The target is a DUF1127 domain-containing protein from Rhodobacterales. The site is a mostly helical surface that mixes hydrophobic and charged side chains, and the binder is an antibody Fv. Every structure here is predicted, and every verdict on binding is computed from those structures rather than measured.

Target sequence: MTTHTASADTLGARFETLTANWRTALERRRVYKQTLNELSALSNRELADLGLHRSQLRGIAWQAAYEG

Starting antibody: VH: EVQLVESGGGLVQPGGSLRLSCAASGFPFSIYLMNWVRQAPGKGLEWVGEIVENADGVTTHYAESVKGRFTISRDDSKNSLYLQMNSLKTEDTAVYYCAREGHLRLKYVILPLRQQPWGQGTTVTVSS VL: DIVMTQTPLSLSVTPGQPASISCKSSQSLESRYRYNNLNWVLQKPGQSPQRLIYEVSNRASGVPDRFSGSGSGTDFTLKISRVEAEDVGVYYCMQGNNGQTFGQGTKLEIK

Structure prediction before any mutation:
């Protein structure tokens, strides 16, 4: 006679966790790409007015997407 | 040099209308969200509303006390911000400031800026 | 709407002494990207407002290092380590997460 109670509950919880992790990873990637694209579309003059240099933009986008 | 200069204030009767202007210079006006903030005599600062142009067009937000009566607009070709005030009340009596947003708003991120310039203000008096 | 509550509403300080102003928000200002859009604004007598502190603790351009900000979530503090005569005015905290909301203001005077 096999028991299914602990296995079914454990698999359901793991599946929900994996799905949440995948959605979080996809959202973070979307934030990174969108932020980098928006900043990269600014001219060097516009970036300088904001106190930014083009060399900083990847770091800023990374910080926005993954420091959270 | 960054400058914001408000104009168009004056004396108006309750129920009247007035249009304020803010002329901007010394910065790339079109990339910034702009605000109107007011201060009644002897009182603190009160946010009036904001306007930003983004990929989806122009978006405005207003304080509840002015919603439906005030309209913010901008003309980036003239580096100008406007506040149309209708159905004015005595409670709208204040000095009105335009201010550049102290943050750059991106779709997912708000980036703080070191500077947030304010104009000198224009006075609106609403009284009988 | 996010309500900002300042205490005290009035301060009278002997020159050279410290001052501290508390600001509490009705909702956490911490975003998922670790931004707390909490600002301190000073209005000196007869002048337009000027921002002193942005994002809780960063001094705006030209602001002396005797001004410092701290806090997170719902509780924030502005400190002046040694009050000078030029520091008189009204201090406001302001959140920028959802529209803007100012505290009631704290009037600082010299004894």
């Amino acid at each position: 006679m096999t028991t299914h109670t602990a296995s079914a509950d454990t698999l359901g919880a793991r599946f929900e966790t994996l799905t949440a992790n995948w959605r979080t990873a996809l959202e973070r990637r979307r934030v990174y790409k969108q932020t980098l694209n928006e900043l990269s579309a600014l001219s060097n003059r516009e970036l300088a007015d904001l106190g930014l240099h083009r060399s900083q933009l990847r770091g800023i986008a990374w910080q926005a997407a993954y420091e959270g | 040099e960054v400058q914001l200069v408000e104009s168009g204030g004056g004396l108006v009767q309750p129920g009247g209308s007035l249009r304020l202007s803010c002329a901007a210079s010394g910065f790339p006006f079109s990339i910034y969200l702009m605000n109107w903030v007011r201060q009644a005599p002897g009182k603190g600062l009160e946010w009036v509303g904001e306007i930003v142009e983004n990929a989806d067009g122009v978006t405005t937000h207003y304080a509840e006390s002015v919603k439906g009566r005030f309209t913010i607009s901008r003309d980036d070709s003239k580096n100008s911000l406007y506040l149309q005030m209708n159905s004015l009340k005595t409670e709208d009596t204040a000095v009105y400031y335009c201010a550049r947003e102290g943050h750059l708003r991106l779709k997912y991120v708000i980036l703080p800026l070191r500077q947030q310039p304010w104009g000198q203000g224009t006075t609106v008096t609403v009284s009988s | 709407d996010i309500v900002m509550t300042q205490t005290p509403l009035s301060l009278s300080v002997t020159p050279g002494q410290p001052a501290s102003i508390s600001c509490k928000s009705s909702q956490s200002l911490e975003s998922r990207y670790r931004y707390n859009n909490l600002n301190w604004v000073l209005q000196k007598p007869g002048q337009s407002p000027q921002r002193l502190i942005y994002e809780v603790s960063n001094r705006a351009s030209g602001v002396p290092d005797r001004f410092s900000g701290s806090g997170s979530g719902t509780d924030f503090t502005l400190k002046i380590s040694r009050v000078e005569a030029e520091d008189v005015g009204v201090y406001y905290c302001m959140q920028g997460n959802n529209g803007q909301t100012f505290g009631q203001g704290t009037k600082l005077e010299i004894k």

Antibody residues are marked HC (heavy chain) or LC (light chain) and numbered sequentially along each chain, not by an antibody scheme. Each mutant is made from the template, meaning the best design so far.

HC A55, in CDR-H2, has no steady contact with the target. Might the HC A55N mutant be expected to bind more poorly? No; predicted binding is similar, and the template stays. The pose shifts, but the asparagine finds no steady partner either, which probably explains why a polar amide makes little difference here.

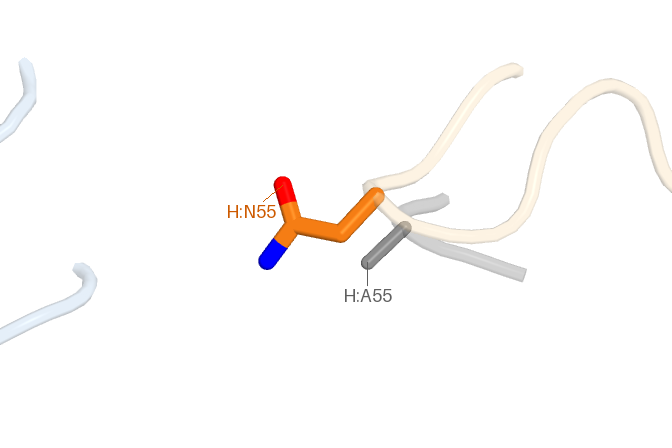
HC A55N has no target residue near enough to draw; close-ups show the old side chain in gray, the new one in orange and any target residues in blue. Only one of the repeated predictions is pictured each time, with dashes for its possible hydrogen bonds; only those that persist from model to model count as bonds in the text.

HC K107, in CDR-H3, lies against target Q34 and makes a backbone hydrogen bond to target E38. Can you tell me if HC K107P compromises binding? Yes, predicted binding is compromised. The mutant cannot be placed on the target with confidence, so its contacts are unknown. Proline lacks lysine's reach, charge and backbone NH, and any of these losses could matter.

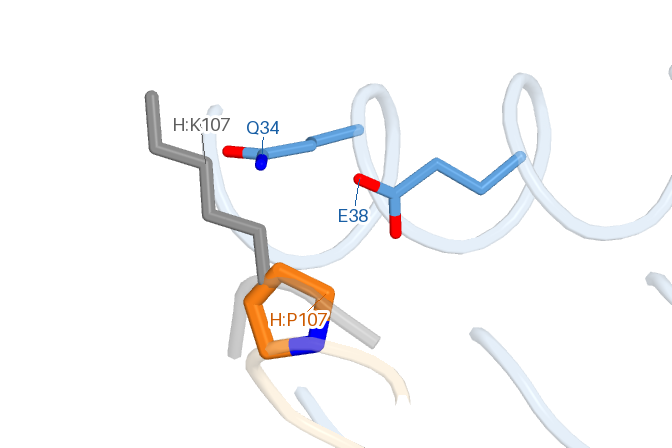
HC K107P with target Q34 and E38.

HC L113, further along CDR-H3, rests on target L50. Suppose HC L113T were present. Would the antibody become a poorer binder? No, it is predicted to be a better one, and this mutant becomes the template. The threonine only grazes target D49 and L50, but the pose shifts and HC R114 gains a contact with target G51. A smaller, more polar side chain may let the loop settle more comfortably beside the target's aspartate.

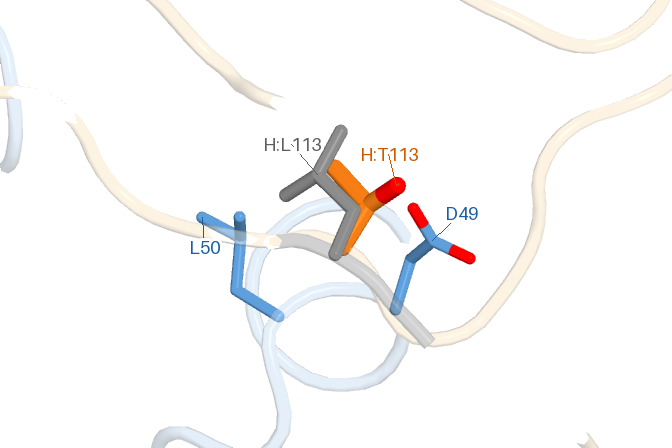
HC L113T with target D49 and L50, the old binder laid onto the new pose.

In this template, HC K107 still meets target Q34 and bonds through the backbone to target E38. Might HC K107H be expected to bind more poorly? Yes, much poorer binding is expected. No reliable pose emerges. Histidine is shorter than lysine and mostly uncharged, so it may be a poor substitute alongside a glutamine and an acidic glutamate.

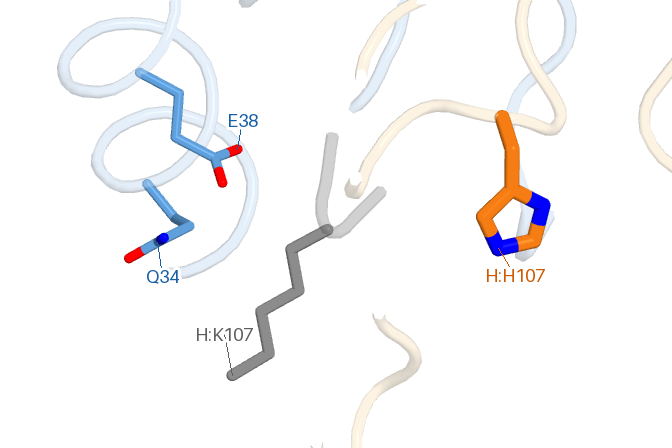
HC K107H with target Q34 and E38, the mutant laid onto the earlier design's pose.

HC K107Y puts a larger aromatic ring in place of the same lysine, next to target Q34 and E38. Does it compromise binding? Yes, severely, according to the prediction. The backbone hydrogen bond to target E38 survives, but the packing against target Q34 goes. Elsewhere, HC R114 loses target G51, while LC Y33 picks up target E16. The backbone bond alone is evidently not enough; lysine's flexible, positively charged side chain seems to suit this spot better than the rings tried.

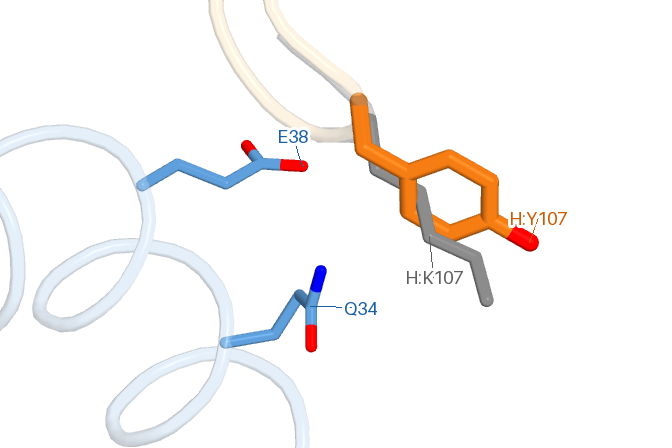
HC K107Y with target Q34 and E38.

HC Y108, in CDR-H3, lies against V31 and Q34 on a target helix. Suppose HC Y108I were present. Would this be a poorer binder? Yes, a far poorer one is predicted. The pose is too uncertain to assign contacts. Isoleucine is hydrophobic, but its short, branched shape probably cannot cover the helix as a flat ring does.

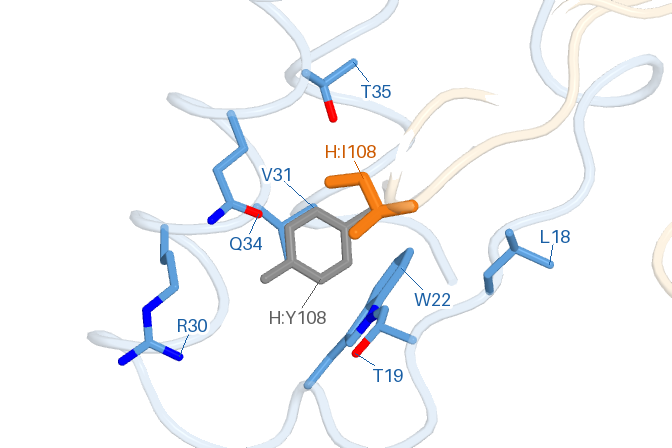
HC Y108I with nearby target residues, including W22, R30, V31 and Q34.

LC S31, in CDR-L1, makes no lasting contact with the target. Might LC S31E be expected to bind more poorly? No; modelled binding is about the same, and the replacement is not kept. The glutamate also stays out of contact, so its added charge presumably has little to act on.

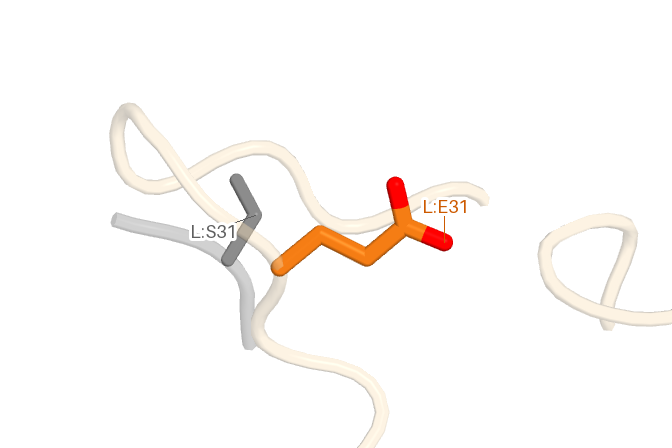
LC S31E, with the old binder laid onto the new pose and no target residue close enough to draw.

HC P112, in CDR-H3, just brushes target L50. Can you tell me if HC P112Q compromises binding? Yes, predicted binding is weaker. The glutamine packs against target R14 and shares a backbone-to-backbone hydrogen bond with it, and LC E55 gains a salt bridge to the same arginine. These gains do not explain the decline. One possibility is that proline matters by holding the loop in shape.

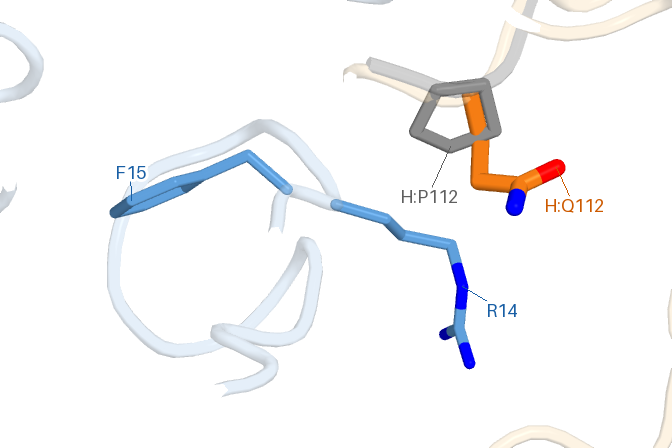
HC P112Q with target R14 and F15.

Suppose HC Y108R replaced the tyrosine that covers target V31 and Q34. Would the antibody become a poorer binder? Yes, it is computed to be much poorer. The mutant has no dependable placement on the target. Arginine offers length and a flat tip, but that tip is charged and is likely a poor match for the target's valine.

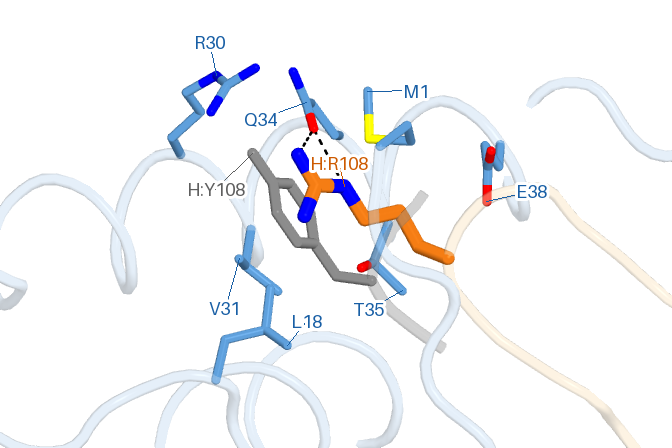
HC Y108R with nearby target residues, including R30, V31, Q34 and E38.

HC Y108M offers a flexible, uncharged side chain where the tyrosine meets target V31 and Q34. Might this mutant be expected to bind more poorly? Yes, far poorer binding is expected. Again the pose is unresolved. Together with the isoleucine result, this suggests that hydrophobic character alone cannot stand in for tyrosine.

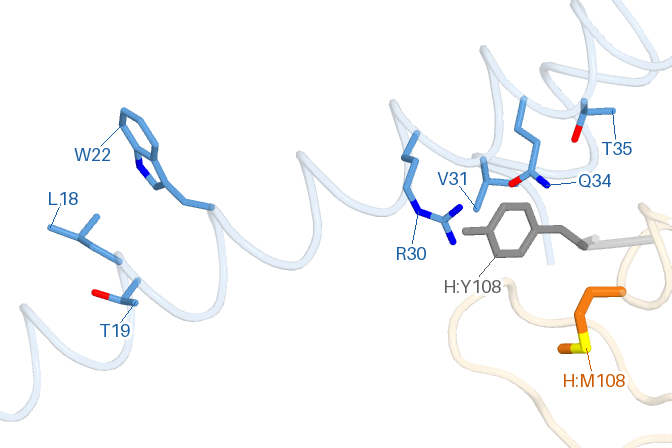
HC Y108M with nearby target residues, including W22, V31, Q34 and T35.

HC R114, in CDR-H3, touches G51 in a target loop. Does HC R114M compromise binding? No, predicted binding is intact at about the same level, and the template keeps its arginine. The methionine packs against target D49, L50 and G51 and forms a backbone-to-backbone hydrogen bond with that aspartate. The wider contact brings no clear gain, but the positive charge appears dispensable when another long side chain takes its place.

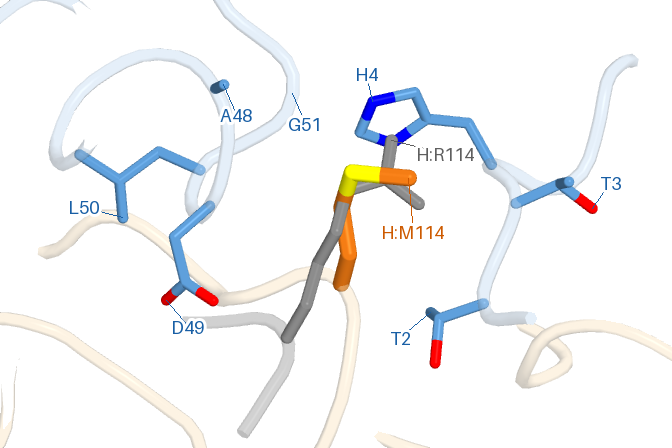
HC R114M with nearby target residues, including D49, L50 and G51.

HC V109, in CDR-H3, sits against target T35. Suppose HC V109N were present. Would this be a poorer binder? Yes, far poorer in the prediction. The asparagine makes a hydrogen bond to target T35, and the pose shifts. Burying an amide means stripping water from it, and the new bond probably repays neither that cost nor the loss of valine's nonpolar packing.

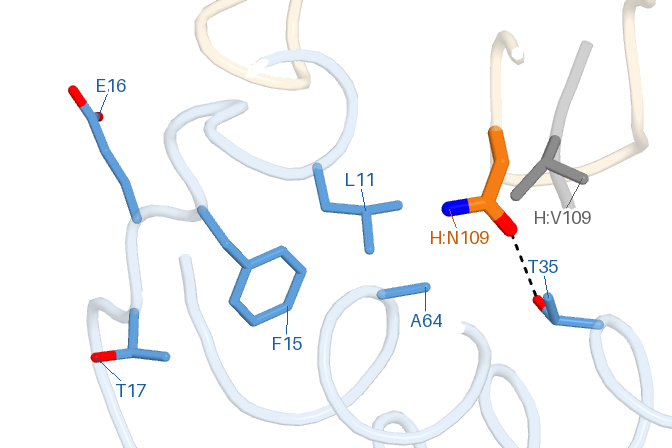
HC V109N with nearby target residues, including F15, T35 and A64.

HC Y108G removes the side chain that lies on target V31 and Q34. Might this mutant be expected to bind more poorly? Yes, a large loss is expected. No trustworthy pose is found. Glycine leaves nothing to cover the helix and may also loosen the loop. All the replacements tried here are consistent with a need for tyrosine's broad ring, although none separates the ring's role from that of its hydroxyl.

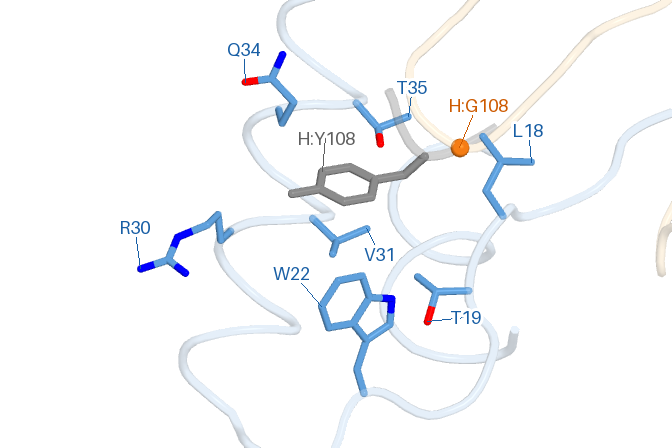
HC Y108G with target residues including V31 and Q34, the mutant laid onto the earlier design's pose.

HC P28, in CDR-H1, rests against target E46. Can you tell me if HC P28T compromises binding? It doesn't; it strengthens predicted binding, and this mutant becomes the template. The threonine packs against the same glutamate, so the contacts do not by themselves explain the gain. Its hydroxyl and backbone NH, both absent from proline, may make it a better neighbor for a carboxylate.

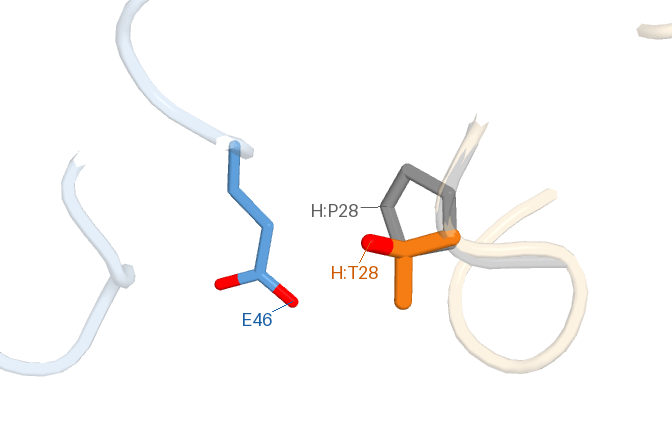
HC P28T with target E46, the old binder laid onto the new pose.

HC L111, in CDR-H3, contacts target L50 in this template. Suppose HC L111D were present. Would the antibody become a poorer binder? Yes, a much poorer one is predicted. The complex cannot be modelled with confidence. The likely trouble is that aspartate swaps leucine-to-leucine packing for a negative charge in hydrophobic surroundings.

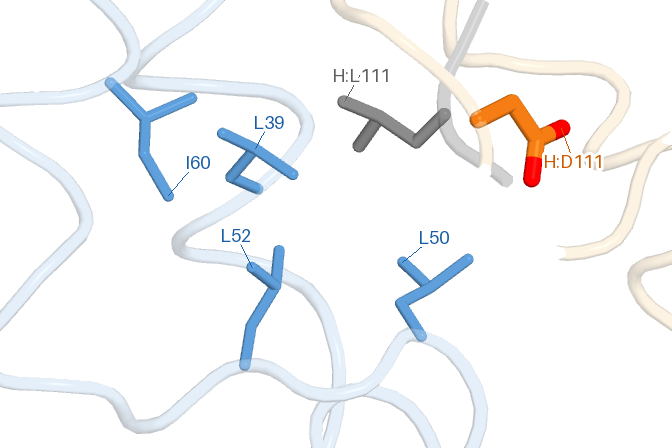
HC L111D with target L39, L50, L52 and I60.

HC V109 now touches both T35 and A64 of the target. Might HC V109I be expected to bind more poorly? No; it is predicted to bind better, and the replacement is kept. Isoleucine meets the same target residues. Its extra carbon probably fills the space between them more snugly, while preserving the nonpolar, branched character that asparagine gives up.

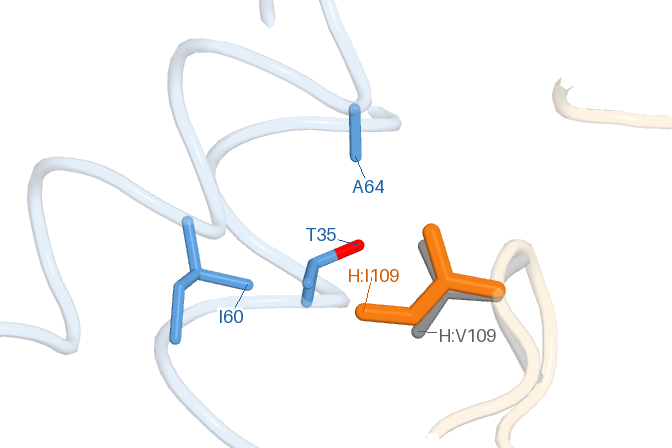
HC V109I with target T35, I60 and A64.

The best design overall carries HC P28T, HC V109I and HC L113T. It is predicted to bind far better than the starting antibody, and its interface is modelled with confidence.

Final antibody: VH: EVQLVESGGGLVQPGGSLRLSCAASGFTFSIYLMNWVRQAPGKGLEWVGEIVENADGVTTHYAESVKGRFTISRDDSKNSLYLQMNSLKTEDTAVYYCAREGHLRLKYIILPTRQQPWGQGTTVTVSS VL: DIVMTQTPLSLSVTPGQPASISCKSSQSLESRYRYNNLNWVLQKPGQSPQRLIYEVSNRASGVPDRFSGSGSGTDFTLKISRVEAEDVGVYYCMQGNNGQTFGQGTKLEIK

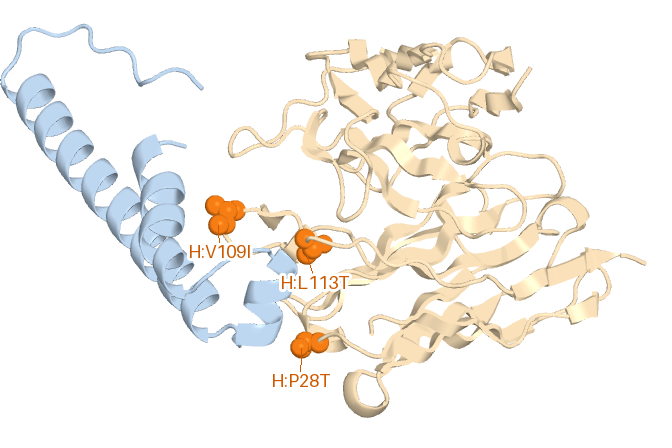
The whole final complex, with the target in pale blue, the binder in pale orange and the side chains that differ from the start as orange spheres.

For this target, the predictions favor a CDR-H3 that lays hydrophobic side chains across the helices. HC Y108 covers target V31 and Q34, HC I109 meets target T35 and A64, and HC L111 rests on target L50. These positions do best with tyrosine, isoleucine and leucine, respectively, among the residues tried. Lysine is preferred at HC 107, where it packs against target Q34 and keeps a backbone bond to target E38. HC L104 on target L42 and L50, and HC L106 on target E38 and L39, extend this surface, though neither is tested by replacement.

Around the target's acidic E46 and D49, the predictions favor small polar residues, namely threonine at HC 28 and HC 113. In the final model HC T28 hydrogen bonds to target E46, while target D49 takes a hydrogen bond from HC Y32 and a salt bridge from HC R100, both untested. HC 114 reaches the same aspartate through its backbone and accepts arginine or methionine.

The predictions argue against replacing HC K107, HC Y108 or HC P112, and against a polar side chain at HC 109 or an acidic one at HC 111. They show little to gain from the replacements away from the interface at HC 55 and LC 31, and they warn that a new hydrogen bond or salt bridge need not mean better predicted binding.